# Antibody Fv variants against an LmrA/YxaF-like domain from Shimia abyssi

The target is the transcriptional regulator LmrA/YxaF-like C-terminal domain-containing protein of Shimia abyssi, or possibly one domain of it. All structures and substitution effects here are computed, not measured.

Target: MVLDHVDRWFEQNIFAVLEGGNPALAIETMFASVTEYFQSGGRICLVGIFALDATRDHFSDQIAGYFDRWLDSLATCLVCQGFSENCAQIISTQVVAMIQGAIILARATGDAGHFFGAVTQAGKRLCRRSE

Starting Fv: VH: QVQLQQSGAELVKPGASVKLSCKASGYDIIDNSIYWVKQRPGQGLEWIGEINPYKDKTNFNEKFKSKATLTVDKSSSTAYMQLSSLTSEDSAVYYCTRGLYFDYWGQGTLVTVSA VL: DIQMTQSPASLSVSVGETVTITCRASENIGYSLAWYQQKQGKSPQLLVYAASKLADGVPSRFSGSGSGTQYSLKINSLQSEDFGSYYCQHYRSRTRTFGGGTKLEIK

Computed backbone of the complex, before any changes:
């Protein structure tokens, strides 16, 4: 069932990493997990599903729940690393949006460079200590 | 140097309202939510609610949703909590604090509701 | 609607002893747990965040542990300034819930 696959992916690659792992390394580990999934031929299909408007209507509450939890858990990790609460929330939105957008660009153009370029730059900025 | 300075003790009558203040210094108040916590004499801590000064949004413990009103004056870096329709159950020390986990606390404001 | 069950409610101990306080969440809160110390007549102060990280200035004799639903605060070689009340608190969701507290008294 598609929803069971999506649920398992989020639990294994996003939530277990951000909520249950070492908070100091959680964000780096999340980027590694998303990159590995992309390289194995996988796609985070939630955005691709949204490109088909009819499918969006059927899953909207569950999809919103996954993204809300992703944003919250990422912001929690950033606050633990020294970001202010407001800054952490803004950065979390930017990071999640960037991952989704990079996958869309890579699929649409056939150029994986869009994904790797975006994720690599985000990782370099976020894996430095907060100033 | 982060400090949360709270207003002084209040002695009020049942049915009245009181407005407590919490002045933030040493950081930009827009950077973190302000949270309010209640502690009755000899008892534990109870979360009342939060105000996010960037989003202008509040979030309450359901128990206090009709009791407390939270506001912020960004120009004076001061958060406020108004407690309405006071009863003896509202007699407590009220703390302001900040952040996702509460890293800095005000000194507390004693509110005594007495006939 | 996450409940925090803290035990014991009170504990009478001597300086130099090792103390463990426990906290149980009604559902998984991961590492989103903090511990606070409140000395008599004072505001609470943050001791531990993210279940196991010590706040700045907290002595190394304090340690936090746990994940999921079970958490502990340990105080090794208890000092006279460590007496007071201790609270756990979750920050997993948009709500915040404190444990009932543990009063640590001199024996």
């Amino acid at each position: 069932m598609v929803l069971d696959h999506v649920d398992r992916w989020f639990e294994q690659n996003i939530f277990a990493v951000l909520e249950g792992g070492n908070p100091a390394l959680a964000i780096e580990t999340m980027f590694a997990s998303v990159t590995e999934y992309f390289q194995s031929g996988g796609r985070i299909c939630l955005v691709g599903i949204f490109a088909l408007d009819a499918t969006r209507d059927h899953f909207s509450d569950q999809i919103a729940g996954y993204f809300d939890r992703w944003l919250d858990s990422l912001a929690t990790c950033l606050v633990c690393q020294g970001f202010s609460e407001n800054c952490a929330q803004i950065i979390s939105t930017q990071v999640v949006a960037m991952i989704q957008g990079a996958i869309i660009l890579a699929r649409a153009t056939g150029d994986a460079g869009h994904f790797f370029g975006a994720v690599t730059q985000a990782g370099k900025r976020l894996c430095r200590r907060s100033e | 140097q982060v400090q949360l300075q709270q207003s002084g003790a209040e002695l009020v009558k049942p049915g009245a309202s009181v407005k407590l203040s919490c002045k933030a210094s040493g950081y930009d108040i827009i950077d973190n939510s302000i949270y309010w916590v209640k502690q009755r004499p000899g008892q534990g801590l109870e979360w009342i609610g939060e105000i996010n000064p960037y989003k202008d949004k509040t979030n309450f413990n359901e128990k206090f949703k009709s009791k407390a009103t939270l506001t912020v004056d960004k120009s004076s870096s001061t958060a406020y909590m108004q407690l309405s329709s006071l009863t003896s159950e509202d007699s407590a020390v009220y703390y302001c604090t900040r952040g996702l986990y509460f890293d800095y606390w005000g000194q507390g404001t004693l509110v005594t509701v007495s006939a | 609607d996450i409940q925090m069950t803290q035990s014991p409610a009170s504990l009478s101990v001597s300086v130099g002893e090792t103390v463990t306080i426990t906290c149980r969440a009604s559902e998984n809160i991961g590492y989103s747990l903090a511990w606070y110390q409140q000395k008599q007549g004072k505001s609470p102060q943050l001791l531990v965040y993210a279940a196991s990280k010590l706040a700045d200035g907290v002595p190394s004799r304090f340690s936090g542990s746990g994940s999921g639903t079970q958490y502990s605060l340990k105080i090794n070689s208890l000092q006279s300034e460590d007496f007071g009340s201790y609270y756990c608190q979750h920050y997993r969701s948009r709500t915040r819930t404190f444990g009932g507290g543990t009063k640590l008294e001199i024996k």

Numbering is sequential along each chain. Binder residues are labelled heavy or light, and unlabelled residues are the target's. The parent is the best design so far.

The starting Fv spans a mostly helical surface. Heavy Asp31, Asn32 and Ser33 hydrogen-bond around Glu85 and Asn86, just past the loop residue Ser84. Heavy Leu100 and Tyr101 rest on the helix bearing Thr76 and Val79, while light Tyr31 and Arg92 meet Glu19.

## The flanks: CDR-H2 and CDR-L1

The first variant is heavy Y54R/light G30P. Heavy Tyr54 in CDR-H2 packs against Asn86 and Ile90, and light Gly30 in CDR-L1 grazes Glu19. The predicted binding verdict is strongly unfavorable. No reliable pose emerges, so contacts cannot explain it. Arginine may replace the ring poorly, or proline may strain the light-chain loop.

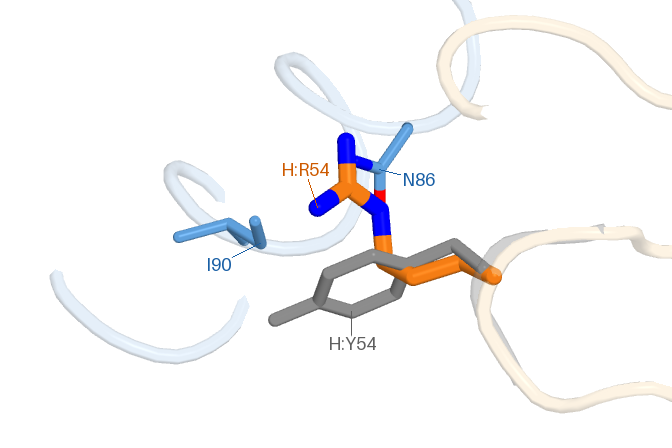
Heavy Y54R is overlaid on the parent's pose near Asn86 and Ile90, with the old side chain gray, the new one orange and target residues blue. In every panel, a dashed line is a polar contact in that particular model; some don't hold up in repeat predictions, and the text doesn't count them.

In heavy Y101M/light Y31K, heavy Tyr101 of CDR-H3 starts out on Val79. Light Tyr31 lies over Gly20 and Gly21 and hydrogen-bonds to the backbones of Glu19 and Gly20. The pair is predicted to destabilize binding. The pose is again uncertain, though flexible side chains may cover these surfaces less well than rings do.

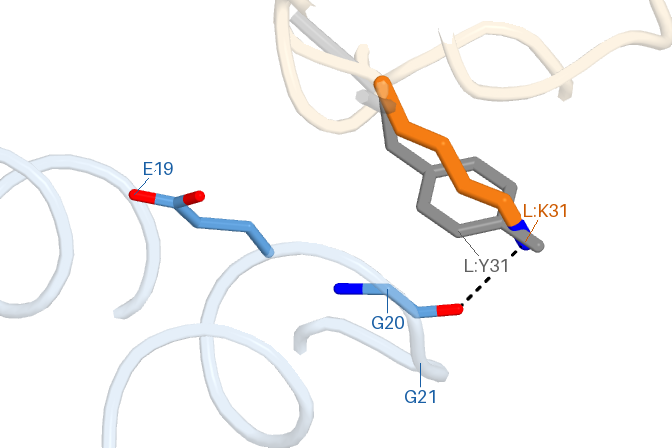
Light Y31K is shown with Glu19, Gly20 and Gly21.

Heavy Y54P/light Y31K replaces the rings that lie on Asn86 and Ile90 and on the two target glycines. This variant is expected to bind worse, and it has no dependable pose. Light Lys31 is common to two setbacks, which suggests that a nearby Glu19 is not enough to make lysine suitable, although its partners could be responsible.

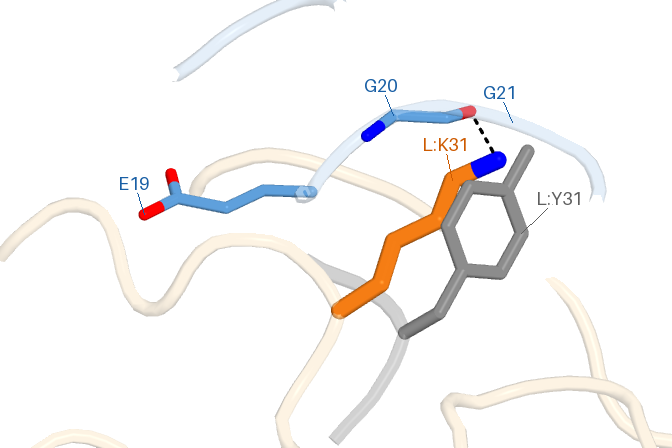
Light Y31K is drawn beside Glu19, Gly20 and Gly21.

Heavy K55T/light Y31F changes heavy Lys55, which brushes Gln89, and removes the hydroxyl from light Tyr31 beside Gly20. The variant is predicted to bind far better and becomes the parent. Heavy Thr55 has no lasting contact, while light Phe31 packs against Glu19, Pro23, Thr76, Cys77 and Cys80. Without a hydroxyl to satisfy, the ring can plausibly settle into this largely nonpolar patch. Heavy Tyr101 also reaches Cys80, heavy Tyr54 leaves Ile90, and heavy Glu50 no longer sits close to the like-charged Glu85. The gain belongs to the pair.

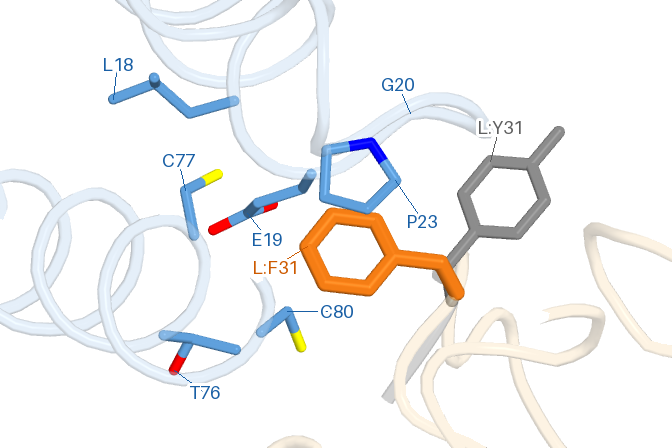
Light Y31F is shown among Glu19, Gly20, Pro23, Thr76, Cys77 and Cys80.

## The Val79 helix and the region around Glu85

Next is heavy Y101L/light R94K. Heavy Tyr101 now packs on Val79 and Cys80 and hydrogen-bonds to the Val79 backbone, while light Arg94 in CDR-L3 just reaches Asp72. The modelled variant engages the target more strongly than the parent and replaces it. Heavy Leu101 keeps only Val79, and light Lys94 has no steady partner. Light Tyr91 gains Thr76, while light Lys53 loses a bond to the Cys80 backbone. A compact leucine may let the loops seat better, but the contacts do not clearly explain the gain.

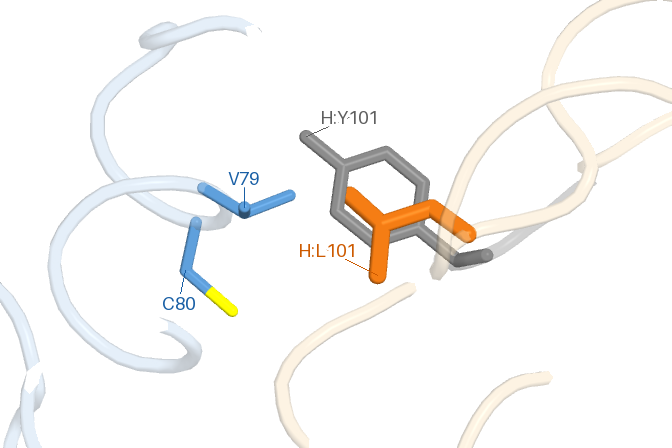
Heavy Y101L is shown against Val79 and Cys80.

Heavy N32D/light K94R alters heavy Asn32, which bonds to the Glu85 backbone from CDR-H1, and the unengaged light Lys94. Predicted affinity comes out about even, and the parent stays. Heavy Asp32 keeps the bond but sets a negative charge beside Glu85, and heavy Leu100 loses Val79. Light Arg94 forms a salt bridge with Asp72, so gains and costs may cancel.

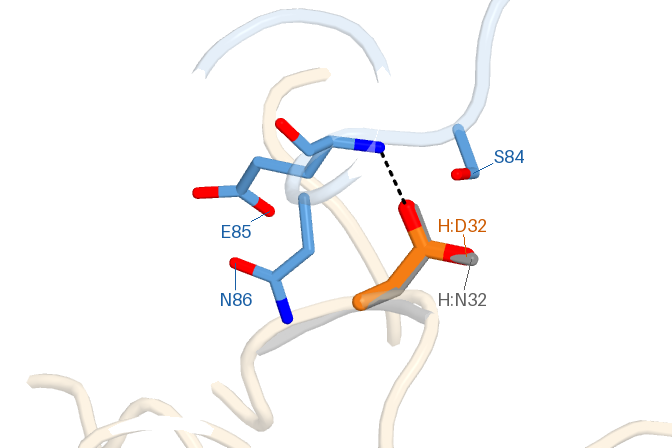
Heavy N32D is shown with Ser84, Glu85 and Asn86.

In heavy N52Y/light R92E, the outgoing heavy Asn52 hydrogen-bonds to Gln89 from CDR-H2. Light Arg92 in CDR-L3 packs and forms a salt bridge with Glu19, though it also lies near Arg69. The computed verdict on binding is unfavorable. Heavy Tyr52 packs and bonds with both Asn86 and Gln89, but light Glu92 faces Glu19 with the same charge. Turning attraction into repulsion probably outweighs the added contacts.

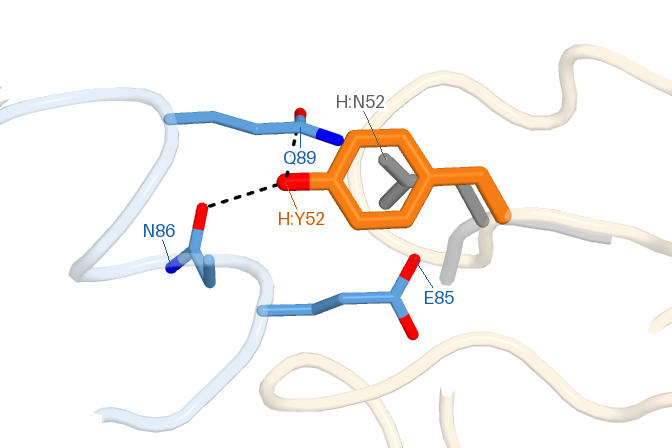
Heavy N52Y is shown near Glu85, Asn86 and Gln89.

Heavy S33Y/light F31Y enlarges heavy Ser33, whose backbone bonds to Glu85, and returns the hydroxyl to light Phe31, which sits on Glu19, Pro23, Thr76 and Cys77. The change is modelled as destabilizing for binding. Heavy Tyr33 adds packing on Glu85 and a bond to Gln89, while heavy Asp31 loses Ser84. Light Tyr31 shifts back toward Gly20 and Gly21, leaving Thr76 and Cys77. This fits the idea that the patch prefers a ring without a hydroxyl, though heavy Tyr33 may contribute.

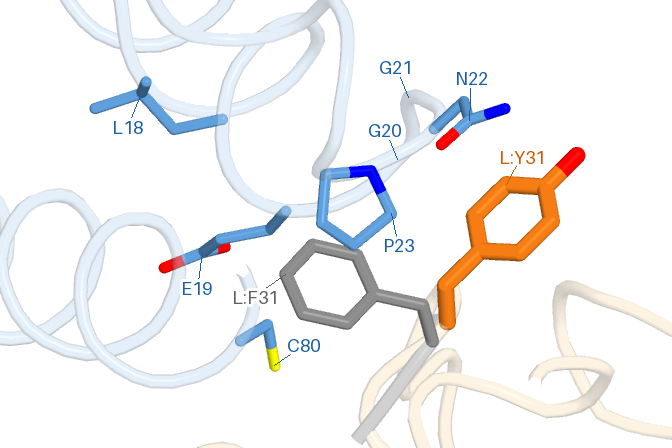
Light F31Y is shown with Glu19, Gly20, Gly21 and Pro23.

## CDR-H3 and the surrounding loops

Heavy L100F/L101F replaces both CDR-H3 leucines. Heavy Leu100 touches Thr76, Val79 and Glu85, and heavy Leu101 touches Val79. The variant is expected to bind much worse. No trustworthy pose is found, so crowding of the helix by two rigid rings is only a guess.

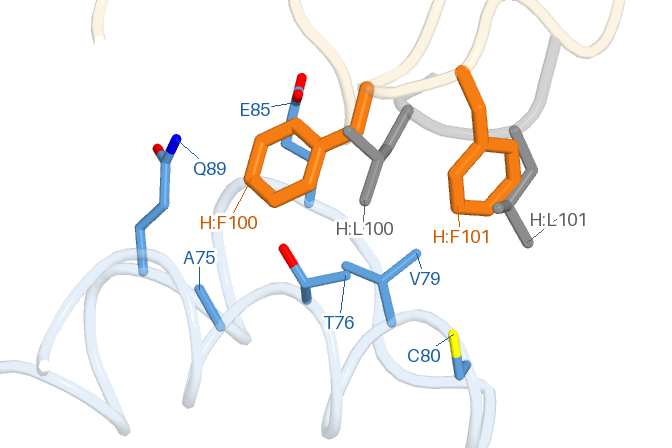
Heavy L100F/L101F is shown by Thr76, Val79, Cys80 and Glu85.

Heavy N32Y/L100F changes the asparagine bonded to the Glu85 backbone and the leucine spanning Thr76, Val79 and Glu85. This variant is predicted to bind far worse. Heavy Tyr32 packs on Ser84 but gives up the hydrogen bond. Heavy Phe100 keeps the leucine's partners and adds a backbone bond to Glu85. The lost polar anchor, or added bulk on both sides of Glu85, may be the cost.

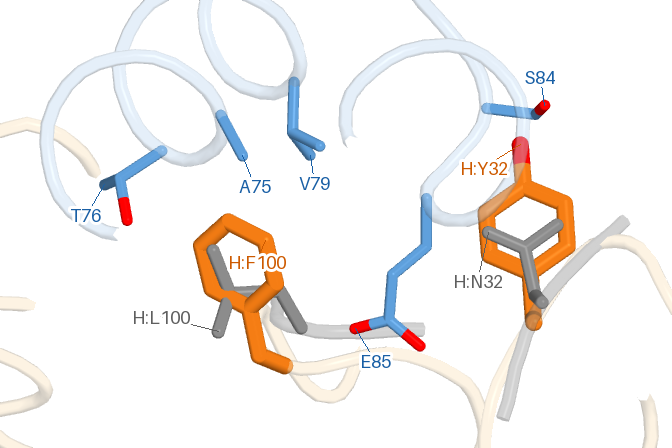
Heavy N32Y/L100F is shown around Thr76, Val79, Ser84 and Glu85.

Heavy L100I/light G30S reshapes that same leucine and adds a side chain to light Gly30, which skims Glu19 and Gly20. In the prediction, it engages the target less strongly than the parent. Heavy Ile100 loses Thr76, light Ser30 only grazes Glu19, and light Phe31 slips off Glu19, Pro23 and Thr76. New heavy-chain bonds to Glu85 and Asn86 apparently do not compensate. Either isoleucine's branching near the backbone or the loss of glycine's flexibility could disturb the packing.

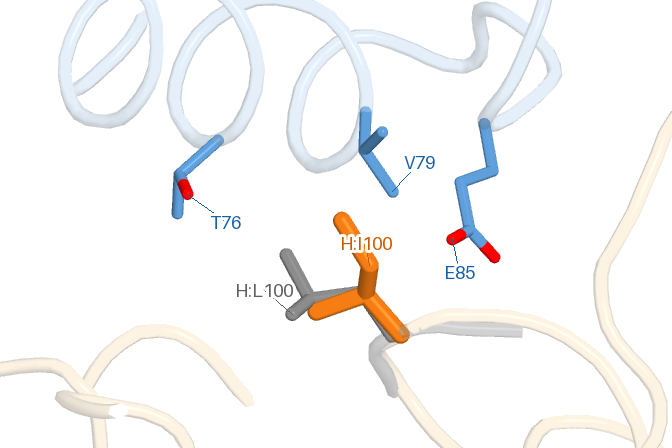
Heavy L100I is shown with Thr76, Val79 and Glu85.

Heavy Y54A/L100F trims the ring resting on Asn86 and enlarges the leucine on Thr76, Val79 and Glu85. Its computed affinity comes out behind the parent's. Heavy Ala54 scarcely reaches Asn86, while heavy Phe100 again keeps the packing and bonds to Glu85 through its backbone. Lost cover over Asn86 is a plausible cause, although phenylalanine has also accompanied earlier losses.

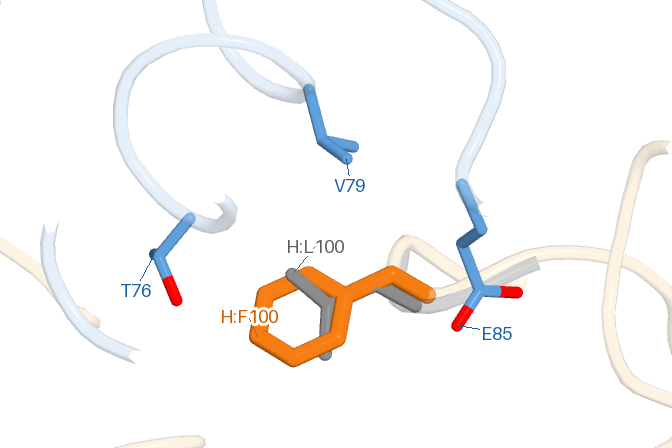
Heavy L100F is drawn against Thr76, Val79 and Glu85.

## Charged positions and the CDR2 loops

Heavy D31R/light R92S changes heavy Asp31, which packs on Ser84 and pairs backbones with Glu85 and Asn86, and light Arg92, the salt-bridge partner of Glu19. The predicted binding verdict is unfavorable. Heavy Arg31 preserves those contacts, as suits bonds made by the main chain, but light Ser92 holds nothing steadily. Losing the bridge is the likely cost, consistent with the earlier glutamate at this position.

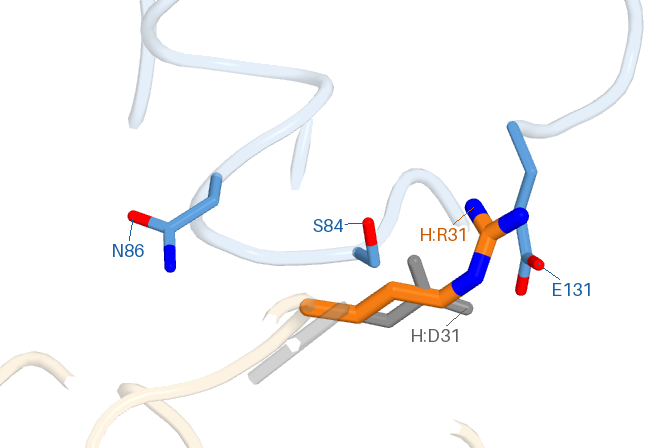
Heavy D31R is shown with Ser84, Asn86 and Glu131.

Heavy L101F/light A50W enlarges heavy Leu101 on Val79 and light Ala50, which meets Pro23 from CDR-L2. The pair is computed to be strongly destabilizing for binding. Heavy Phe101 adds Cys80, and light Trp50 packs on Pro23 and Thr76 and bonds to the Gly20 backbone. However, light Phe31 loses Glu19 and Pro23, and heavy Leu100 loses Glu85. The new rings may displace side chains that fit better.

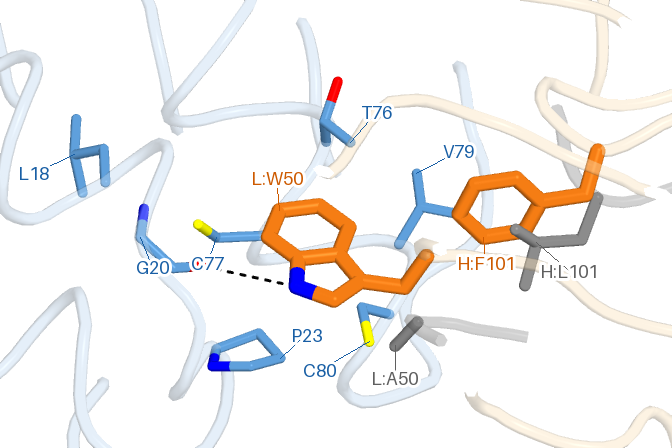
Heavy L101F/light A50W is shown with Gly20, Pro23, Thr76, Val79 and Cys80.

Heavy N52Q/T55K lengthens heavy Asn52, which bonds to Gln89, and restores lysine in place of heavy Thr55, which has no stable contact. The variant is expected to bind better and becomes the parent. Heavy Gln52 lets go of the target, while heavy Lys55 packs on Gln89. Heavy Asp31 gains packing and a bond with Asn86, and heavy Asn32 gains Ser84, though heavy Tyr35 and Leu100 each lose a contact with Glu85. Closer seating of CDR-H1 may explain the gain. The result also suggests that light Y31F mattered more than heavy K55T in their earlier pairing.

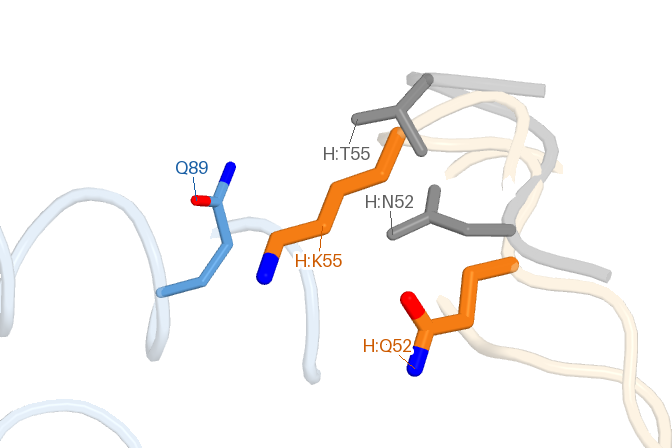
Heavy N52Q/T55K is shown beside Gln89.

## What the target wants

The best design carries heavy N52Q/Y101L and light Y31F/R94K. It has a confidently modelled interface and is predicted to bind far better than the start.

Final Fv: VH: QVQLQQSGAELVKPGASVKLSCKASGYDIIDNSIYWVKQRPGQGLEWIGEIQPYKDKTNFNEKFKSKATLTVDKSSSTAYMQLSSLTSEDSAVYYCTRGLLFDYWGQGTLVTVSA VL: DIQMTQSPASLSVSVGETVTITCRASENIGFSLAWYQQKQGKSPQLLVYAASKLADGVPSRFSGSGSGTQYSLKINSLQSEDFGSYYCQHYRSKTRTFGGGTKLEIK

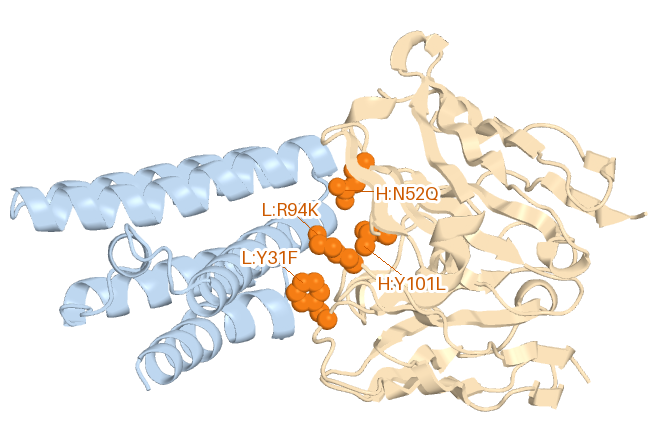
The final complex shows the target in pale blue, the binder in pale orange and side chains that differ from the start as orange spheres.

The predictions favor a nonpolar center of modest bulk, with the caveat that every substitution was tried in a pair. Light Phe31 fills the patch formed by Pro23, Thr76 and Cys77, beside a small light Ala50 and a flexible light Gly30. Heavy Leu100 and Leu101 cover Thr76, Val79 and Cys80, supported by light Tyr49 and Tyr91.

Around that center, they favor polar anchors. Heavy Asp31, Asn32 and Ser33 hold Ser84, Glu85 and Asn86, largely through backbone bonds. Heavy Tyr54 lies over Glu85, Asn86 and Gln89, with heavy Lys55 also on Gln89. Positive side chains suit the target's acidic edge: light Arg92 pairs with Glu19, and in the final model light Lys94 pairs with Asp72.

The predictions argue against lysine or tyrosine at light 31, phenylalanine in place of the CDR-H3 leucines, and bulky rings at heavy 32 or light 50. They also disfavor removing the heavy Tyr54 ring or the light Arg92 charge. Added contacts offer little when they come at the expense of this central packing or the polar anchors.